# Reshaping a nanobody against a DUF4468 protein

The surface this nanobody covers is mostly a stretch of β-sheet, with a helix and a short loop alongside. It belongs to a DUF4468 domain-containing protein from Flavobacteriia, and it mixes small glycines, serines and threonines with aromatic rings and negatively charged glutamates.

Target sequence: MHKLFLILLVSTFSFSQEKEFTITQIDSIVKTIQPKMESSGILKKNKKTIGGFGNTTYEYKNKLIYSYYTETTKDKEFEFFHYYEFYYINEKPIFIKINIEKSNNKDYSVDAFNINLSETESTSFKEIKNPFLINLRMKLNRIIFDFINKKMPE

Starting nanobody: ELQLVESGGGLVQAGGSLTVSCAASGDIFIIYNMGWSRQAPGKERELVAEITPGRRTNYADTVKGRFTISRDNAKNTLYLQMNSLKPEDTAMYYCAAGLGPLSKGSNAHWGQGTQVTVSG

Modelled complex:
């Protein structure tokens, strides 16, 4: 018990303390600190500019706790704004907030939803069968991989 | 580098209206969350309004219903229409731009400000 508890405090101490941070607590911490990294760039398809992207990371006690990715694209009829927020415990993603805005002169819509990874570590992505969400899942995984490896997503 | 230049400030009587503008250059305007903050002498800076690239807006309670934020992505310009102005609205108004929402404390680029003075 004591040795297992001490190992849990050291190894899963990162694990237990990470579980104690709520999404609300991470939001509160982020409001009090400066971002660690910020970058932006142009989105291209077939060498044509189709929009832009931006992203920012936040660290607490030298560990990634929060990041976000934004992108804005436009086609002939609509402007699209994607805003993904990533929440981390011990640099593992535990929660994703997704906001996708679509607009033009006539219409405006928002798709907003969350992905909770902490309840079933792999289940939320494995159980998604909607083709749109499968494609989004692939994009999110690439973005998370870049953030965890201290590389700014493109 | 993103550069922000405000204009349109001035002296206006209480109950009057004024529009301030912010011209952006030097980076991709459409990726930025834009906003207006104000600072009165001896007061802390206050976010008054923000608008996402998708034009979702958020307002401070003190200006809700009186102020309207808008953006023209084709002209790289941010606007703040201020109606029913009160002496308490007197402040330096700053244009702000961030990759994330300004209300969440995102790192921001700032203009140099434009003075709005409400008399009476």
């Amino acid at each position: 018990m004591h040795k297992l508890f001490l190992i849990l405090l050291v190894s899963t101490f990162s694990f237990s303390q990470e579980k104690e941070f709520t999404i609300t607590q991470i939001d509160s911490i982020v409001k009090t600190i400066q971002p660690k990294m910020e970058s932006s760039g142009i989105l291209k398809k077939n060498k044509k500019t189709i929009g832009g992207f931006g992203n920012t990371t936040y660290e607490y006690k030298n560990k990634l706790i929060y990041s976000y990715y934004t992108e804005t694209t436009k086609d002939k009829e609509f402007e699209f704004f994607h805003y993904y927020e990533f929440y981390y415990i011990n640099e593992k993603p535990i929660f994703i907030k997704i906001n996708i805005e679509k607009s033009n002169n006539k219409d405006y819509s928002v798709d907003a939803f969350n992905i909770n990874l902490s309840e079933t570590e792999s289940t939320s992505f494995k159980e998604i069968k909607n083709p749109f969400l499968i494609n989004l899942r692939m994009k999110l995984n690439r973005i998370i991989f870049d953030f965890i490896n201290k590389k700014m997503p493109e | 580098e993103l550069q922000l230049v405000e204009s349109g400030g001035g002296l206006v009587q209480a109950g009057g209206s004024l529009t301030v503008s912010c011209a952006a250059s030097g980076d991709i305007f459409i990726i930025y969350n834009m906003g207006w903050s104000r600072q009165a002498p001896g007061k802390e800076r206050e976010l008054v309004a923000e608008i996402t690239p998708g034009r979702r807006t958020n307002y401070a309670d003190t200006v809700k219903g009186r102020f309207t934020i808008s953006r023209d992505n084709a002209k790289n310009t941010l606007y703040l229409q201020m109606n029913s102005l009160k002496p308490e609205d007197t402040a330096m108004y700053y244009c702000a731009a961030g990759l994330g929402p300004l209300s969440k404390g995102s790192n921001a680029h700032w203009g140099q400000g434009t003075q709005v003075t409400v008399s009476g």

All structures and effects on binding described here are computed, not measured. Each design makes one or two replacements in the baseline, meaning the best nanobody so far, and is compared with it.

## Arg56Phe

Binder Arg56, in CDR2, forms a salt bridge with target Glu101 and a hydrogen bond with target Asn99. With phenylalanine in its place, the design ranks about the same, and the baseline stays.

The ring only grazes target Glu101 and Val110. Arginine's polar contacts therefore seem to add little here, perhaps because water competes well for exposed charges.

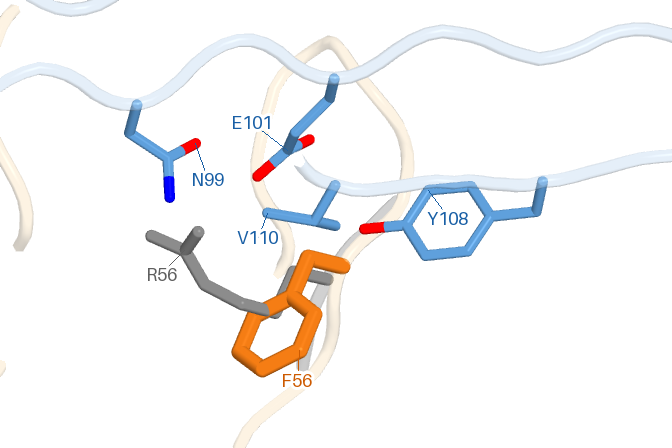
Arg56Phe beside target Asn99, Glu101, Tyr108 and Val110, with the old side chain in gray, the new one in orange and target residues in blue. The close-ups each come from a single predicted structure, whose polar contacts are dashed; the description keeps to bonds found in a majority of the models.

## Gly100Asn/Asn107Asp

In CDR3, the backbone of binder Gly100 hydrogen-bonds to target Tyr68, while binder Asn107 rests on target Pro35 and hydrogen-bonds to target Glu38. Replacing both brings no clear predicted change, and neither replacement is kept.

The nanobody shifts, and its Asn100 lies against target Gly54 and Asn55, bonding to the backbone of target Ser39 and Asn55. Binder Asp107, however, puts a negative charge near target Glu38. The new bonds and the repulsion may cancel.

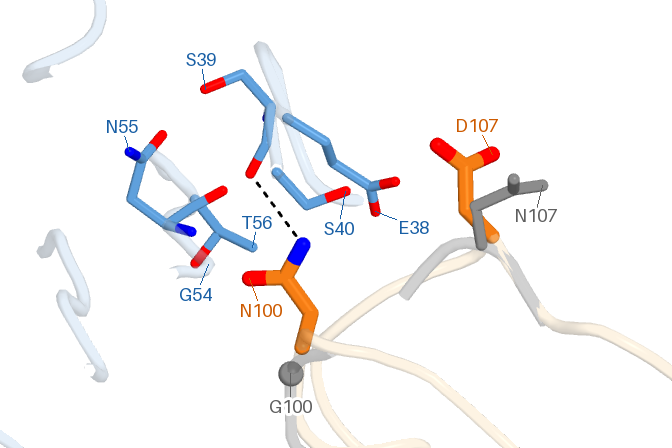
Gly100Asn/Asn107Asp, with the two binders superimposed, near target Glu38, Ser39, Gly54 and Asn55.

## Ile30Met/Leu99Ile

Binder Ile30, in CDR1, touches target Thr72 and bonds to it through the backbone. Binder Leu99, in CDR3, lies over target Glu38, Ser40 and Gly54. The modelled interface improves with this pair, which enters the baseline.

Met30 keeps the same contacts as its predecessor. Ile99 gives up target Ser40 but adds target Asn55, Thr56 and Tyr68. Isoleucine branches closer to the backbone than leucine and may fit this part of the sheet more snugly, though the paired change leaves the credit uncertain.

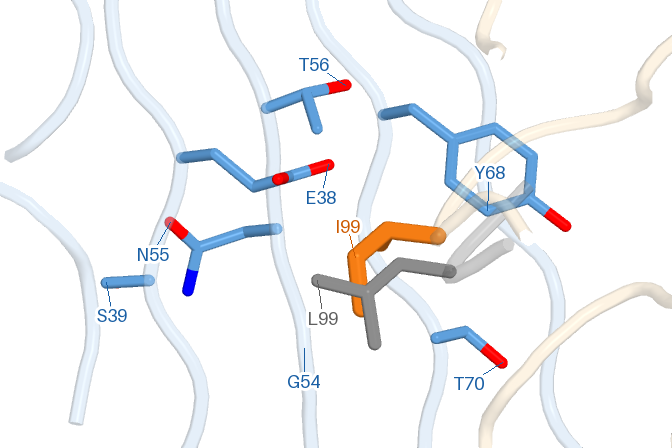
Leu99Ile among target Glu38, Gly54, Asn55, Thr56 and Tyr68.

## Arg55Asp

Binder Arg55, in CDR2, forms a salt bridge with target Glu79, and aspartate reverses its charge. The result is a large predicted loss, so arginine stays.

The variant cannot be placed reliably on the target, leaving its contacts unknown. A likely explanation is that a short acidic side chain both breaks the bridge and is repelled by the glutamate.

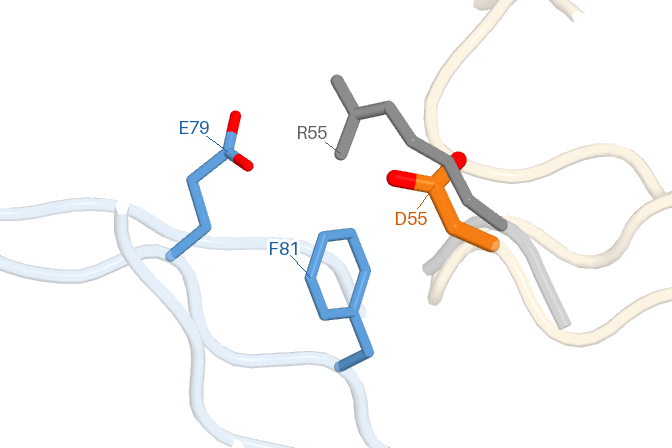
Arg55Asp, overlaid on the baseline pose, beside target Glu79 and Phe81.

## Pro53Tyr

Binder Pro53, also in CDR2, sits against the rings of target Phe81 and Tyr83. The tyrosine design ranks worse and is set aside.

Tyr53 touches target Thr72, Glu79 and Phe81 but misses Tyr83, and binder Met30 no longer nestles against target Thr72. The larger ring probably intrudes on a neighbor's space, where compact proline fits neatly.

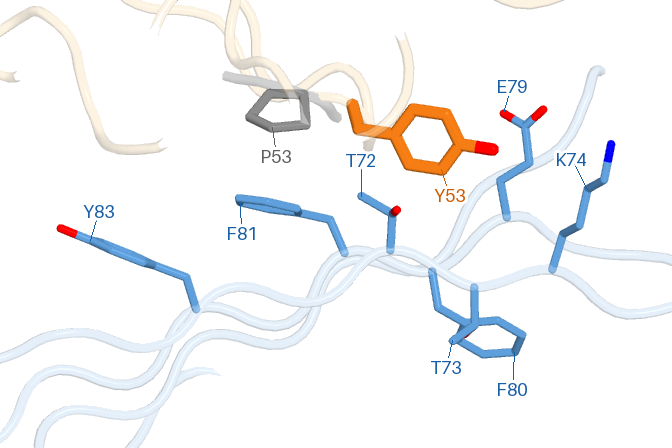
Pro53Tyr with target Thr72, Glu79, Phe81 and Tyr83.

## Met30Ile/Gly54Ala

Binder Met30, on target Thr72, returns to isoleucine. Binder Gly54, in CDR2, whose backbone hydrogen-bonds to target Tyr83, acquires a methyl group. Together they give a predicted gain, and this design becomes the baseline.

The contacts at position 30 are again unchanged. Ala54 keeps the backbone bond and now also presses against target Phe81 and Glu101. Filling a small gap is a plausible source of the gain, although alanine is not tested alone.

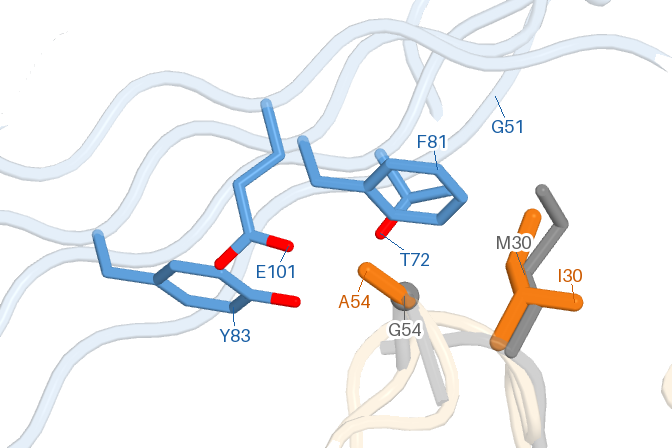
Met30Ile/Gly54Ala near target Gly51, Thr72, Phe81, Tyr83 and Glu101.

## Tyr32Asn/Asn107Gly

Binder Tyr32, in CDR1, only brushes target Ser40, and in this baseline binder Asn107 is just within reach of target Gln34. On replacing both, the modelled interface deteriorates sharply, and the pair is dropped.

Asn32 finds no lasting contact, and Gly107 skims target Glu38. The nanobody moves, and its Ile30 loses hold of target Thr72. The original contacts do not explain so large an effect; one or both residues may support the shape of the loops.

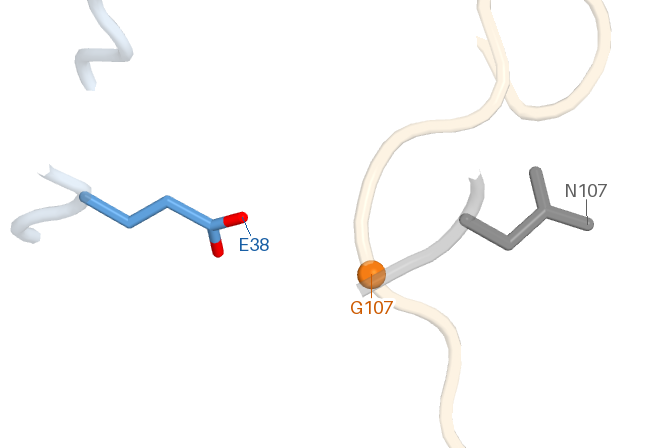
Asn107Gly beside target Glu38.

## Ala54Arg/Ile99Pro

Binder Ala54 is tucked against target Phe81 and Glu101 and bonds to Tyr83. Binder Ile99 covers its patch of sheet and makes a backbone hydrogen bond to target Thr56. This design ranks far worse, leaving the baseline in place.

No dependable binding arrangement emerges. Arginine may be too large for alanine's niche, and proline restricts the backbone and lacks an amide hydrogen to donate. Either could be responsible.

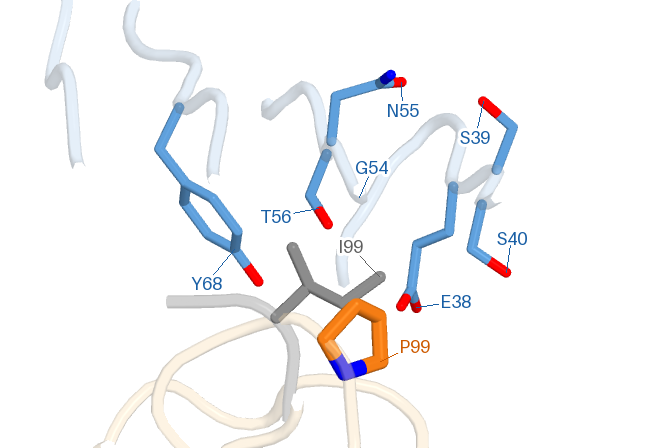
Ile99Pro with target Glu38, Gly54, Asn55, Thr56 and Tyr68.

## Pro53Glu/Ser103Pro

Binder Pro53 leans on target Phe81 and Tyr83, whereas binder Ser103, in CDR3, hardly reaches target Lys31. A large predicted loss follows their replacement, and both original residues stay.

In the altered pose, Glu53 makes only glancing contact with target Thr72, Pro103 has no stable partner, and binder Ala54 loses its bond to target Tyr83. An acid probably suits this aromatic, glutamate-flanked patch poorly, but the new proline could also distort CDR3.

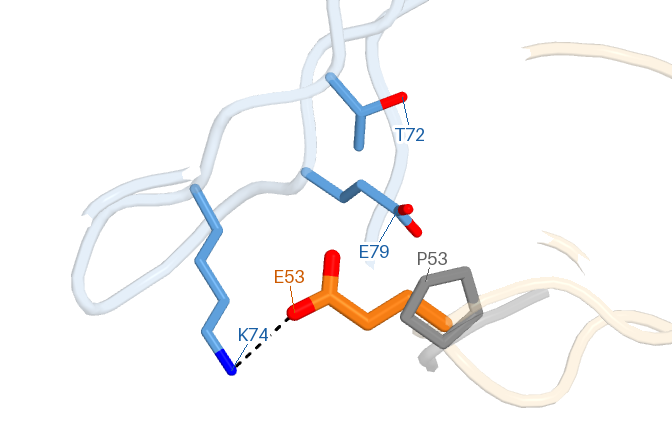
Pro53Glu, with the two binders superimposed, near target Thr72, Lys74 and Glu79.

## Lys104Asp

Binder Lys104, in CDR3, forms salt bridges with target Asp27 and Glu85, hydrogen-bonds to target Tyr87, and lies near the like charge of target Lys97. Reversing its charge leaves the ranking essentially unchanged, and lysine is retained.

Asp104 merely grazes target Lys31. New packing elsewhere, of binder Ala54 on target Tyr83 and binder Pro101 on target Tyr66, may offset the lost bridges, as may relief from repulsion. The contrast with binder Arg55 shows that a salt bridge alone says little about a residue's importance.

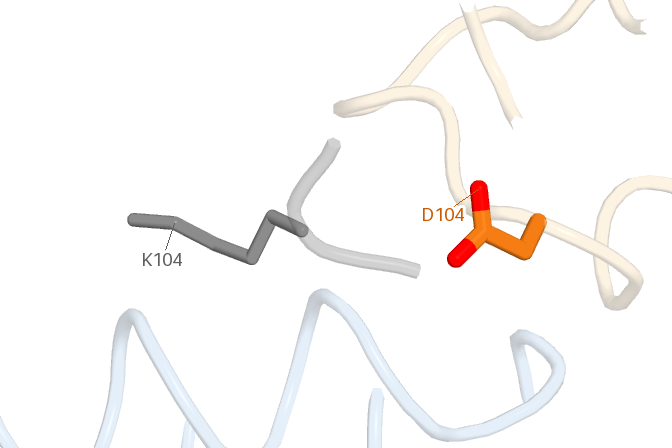
Lys104Asp, with the two binders superimposed and no target residue near enough to draw.

## Gly100Ala

In this baseline, binder Gly100 has only faint contact with target Tyr68. With alanine there, the design ranks better and takes over as the baseline.

Ala100 settles against that tyrosine, and neighboring binder Ile99 gains contact with target Thr70. This time a single replacement earns the credit. The methyl group probably fills space beside the ring, and it may also make the loop less flexible.

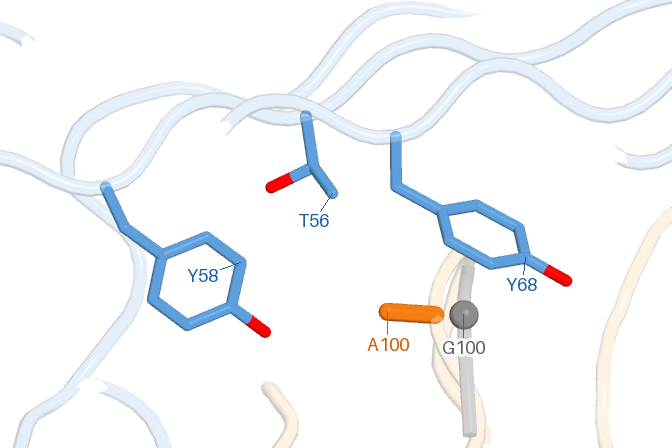
Gly100Ala beside target Thr56, Tyr58 and Tyr68.

## Ile99Pro

Binder Ile99 now spans target Glu38, Gly54, Asn55, Thr56 and Thr70. When proline is introduced alone, the modelled interface deteriorates greatly, so isoleucine remains.

Pro99 offers just a backbone hydrogen bond to target Thr70, and the repositioned nanobody loses CDR1 contacts. The likely causes are lost packing and a constrained loop. Proline may thus have been enough to harm Ala54Arg/Ile99Pro, which leaves the effect of that arginine unknown.

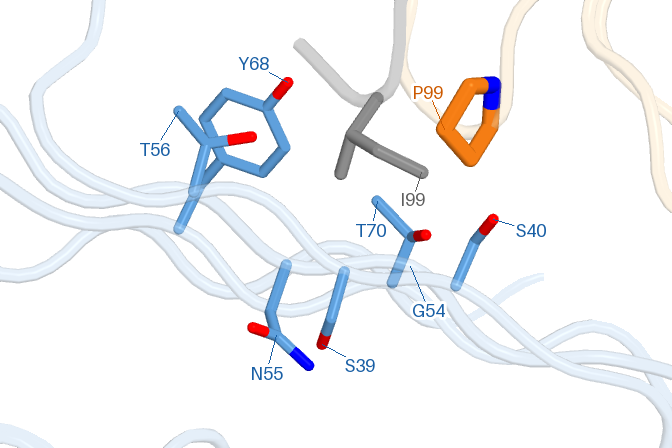
Ile99Pro among target Gly54, Asn55, Thr56, Tyr68 and Thr70.

## Ile99Leu/Lys104Phe

Binder Ile99, on the same patch, reverts to leucine. Phenylalanine replaces binder Lys104, which here pairs with target Asp27 and Glu85, touches target Val30 and Tyr66, and shares a backbone hydrogen bond with target Lys31. The outcome is a predicted loss, and neither change is carried forward.

Leu99 reaches only target Ser40 and Gly54. Phe104 keeps the nonpolar contacts but none of the polar ones. Since position 104 tolerated aspartate earlier, leucine's smaller footprint is the likelier cause, though this design cannot separate the two.

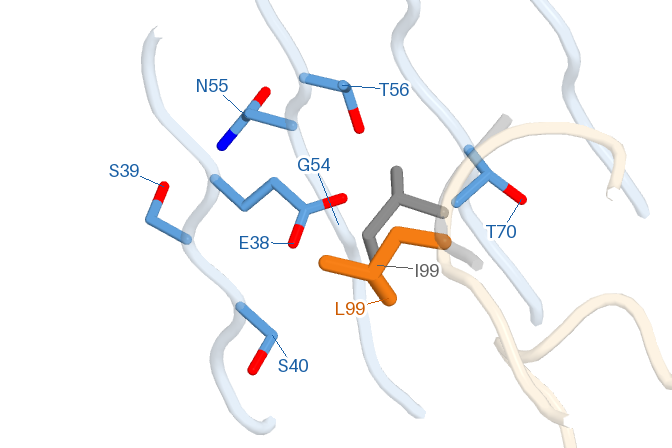
Ile99Leu with target Glu38, Ser40, Gly54, Thr56 and Thr70.

## Ile28Leu

Binder Ile28, in CDR1, lies across target Gly41, Ile42 and Gly52. The leucine design ranks roughly level with the baseline and is not adopted.

Leu28 meets target Ser40 and Ile42. Binder Ile30 picks up target Gly51, while binder Asp27 and His109 lose hydrogen bonds and binder Ile99 leaves target Thr70. This spot seems able to accommodate either aliphatic shape.

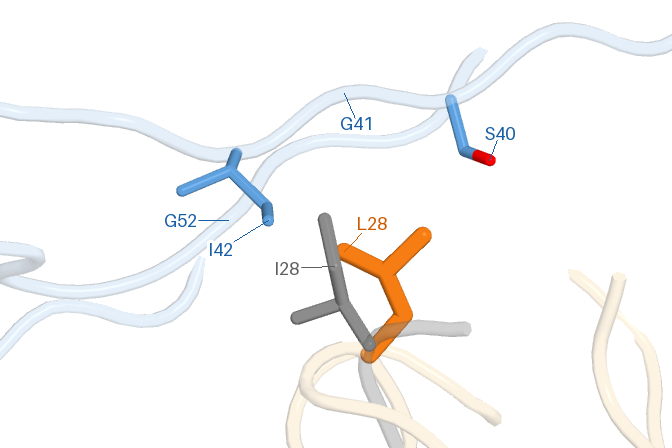
Ile28Leu near target Ser40, Gly41, Ile42 and Gly52.

## Ile30His

Binder Ile30 holds target Thr72 through packing and a backbone hydrogen bond. Histidine makes the design rank far worse, and the baseline stands.

His30 lies against target Thr49 instead, the pose changes, and binder Asp27 and Ile28 lose contacts. Isoleucine and methionine both preserve the backbone bond, which suggests that a rigid, polar ring fits poorly where a nonpolar chain sits well.

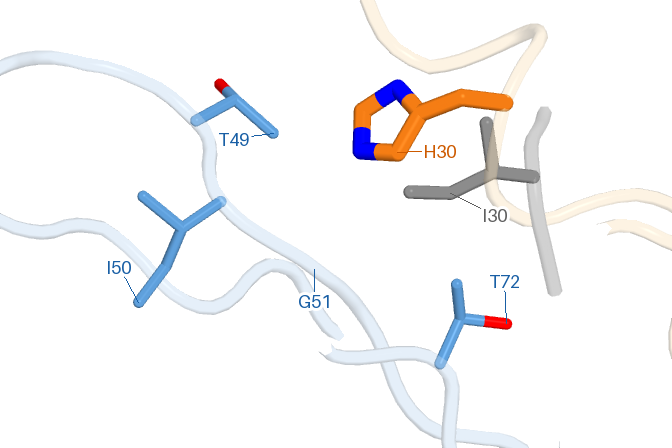
Ile30His beside target Thr49, Ile50, Gly51 and Thr72.

## The resulting nanobody: Gly54Ala/Leu99Ile/Gly100Ala

The best design overall is the baseline established by Gly100Ala. It differs from the start by Gly54Ala/Leu99Ile/Gly100Ala, ranks far better than the start, and has a confidently predicted interface.

Final sequence: ELQLVESGGGLVQAGGSLTVSCAASGDIFIIYNMGWSRQAPGKERELVAEITPARRTNYADTVKGRFTISRDNAKNTLYLQMNSLKPEDTAMYYCAAGIAPLSKGSNAHWGQGTQVTVSG

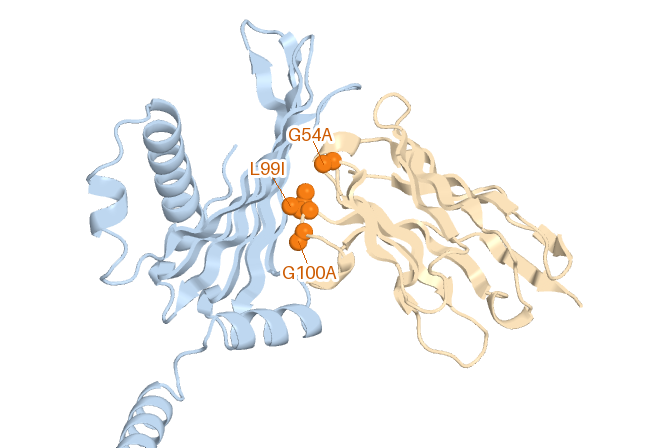
The whole final complex, with the target in pale blue, the binder in pale orange and the Gly54Ala/Leu99Ile/Gly100Ala side chains as orange spheres.

## What this target wants from a binder

The predictions favor compact, nonpolar side chains fitted closely to the sheet. In CDR3, that means isoleucine at 99 over target Gly54 to Thr56, and alanine at 100 against target Tyr68. In CDR2, it means proline at 53 and alanine at 54 beside target Phe81 and Tyr83, with arginine at 55 facing target Glu79. In CDR1, an aliphatic residue at 28 covers target Ile42, and isoleucine or methionine at 30 maintains the backbone bond to target Thr72.

Binder positions 56 and 104 appear more forgiving, despite their salt bridges. The predictions argue against an acid at 55, proline at 99, histidine at 30 and tyrosine at 53. Paired replacements also suggest caution with Pro53Glu/Ser103Pro and Tyr32Asn/Asn107Gly; the latter hints that residues with little target contact can still help hold the binding loops in place.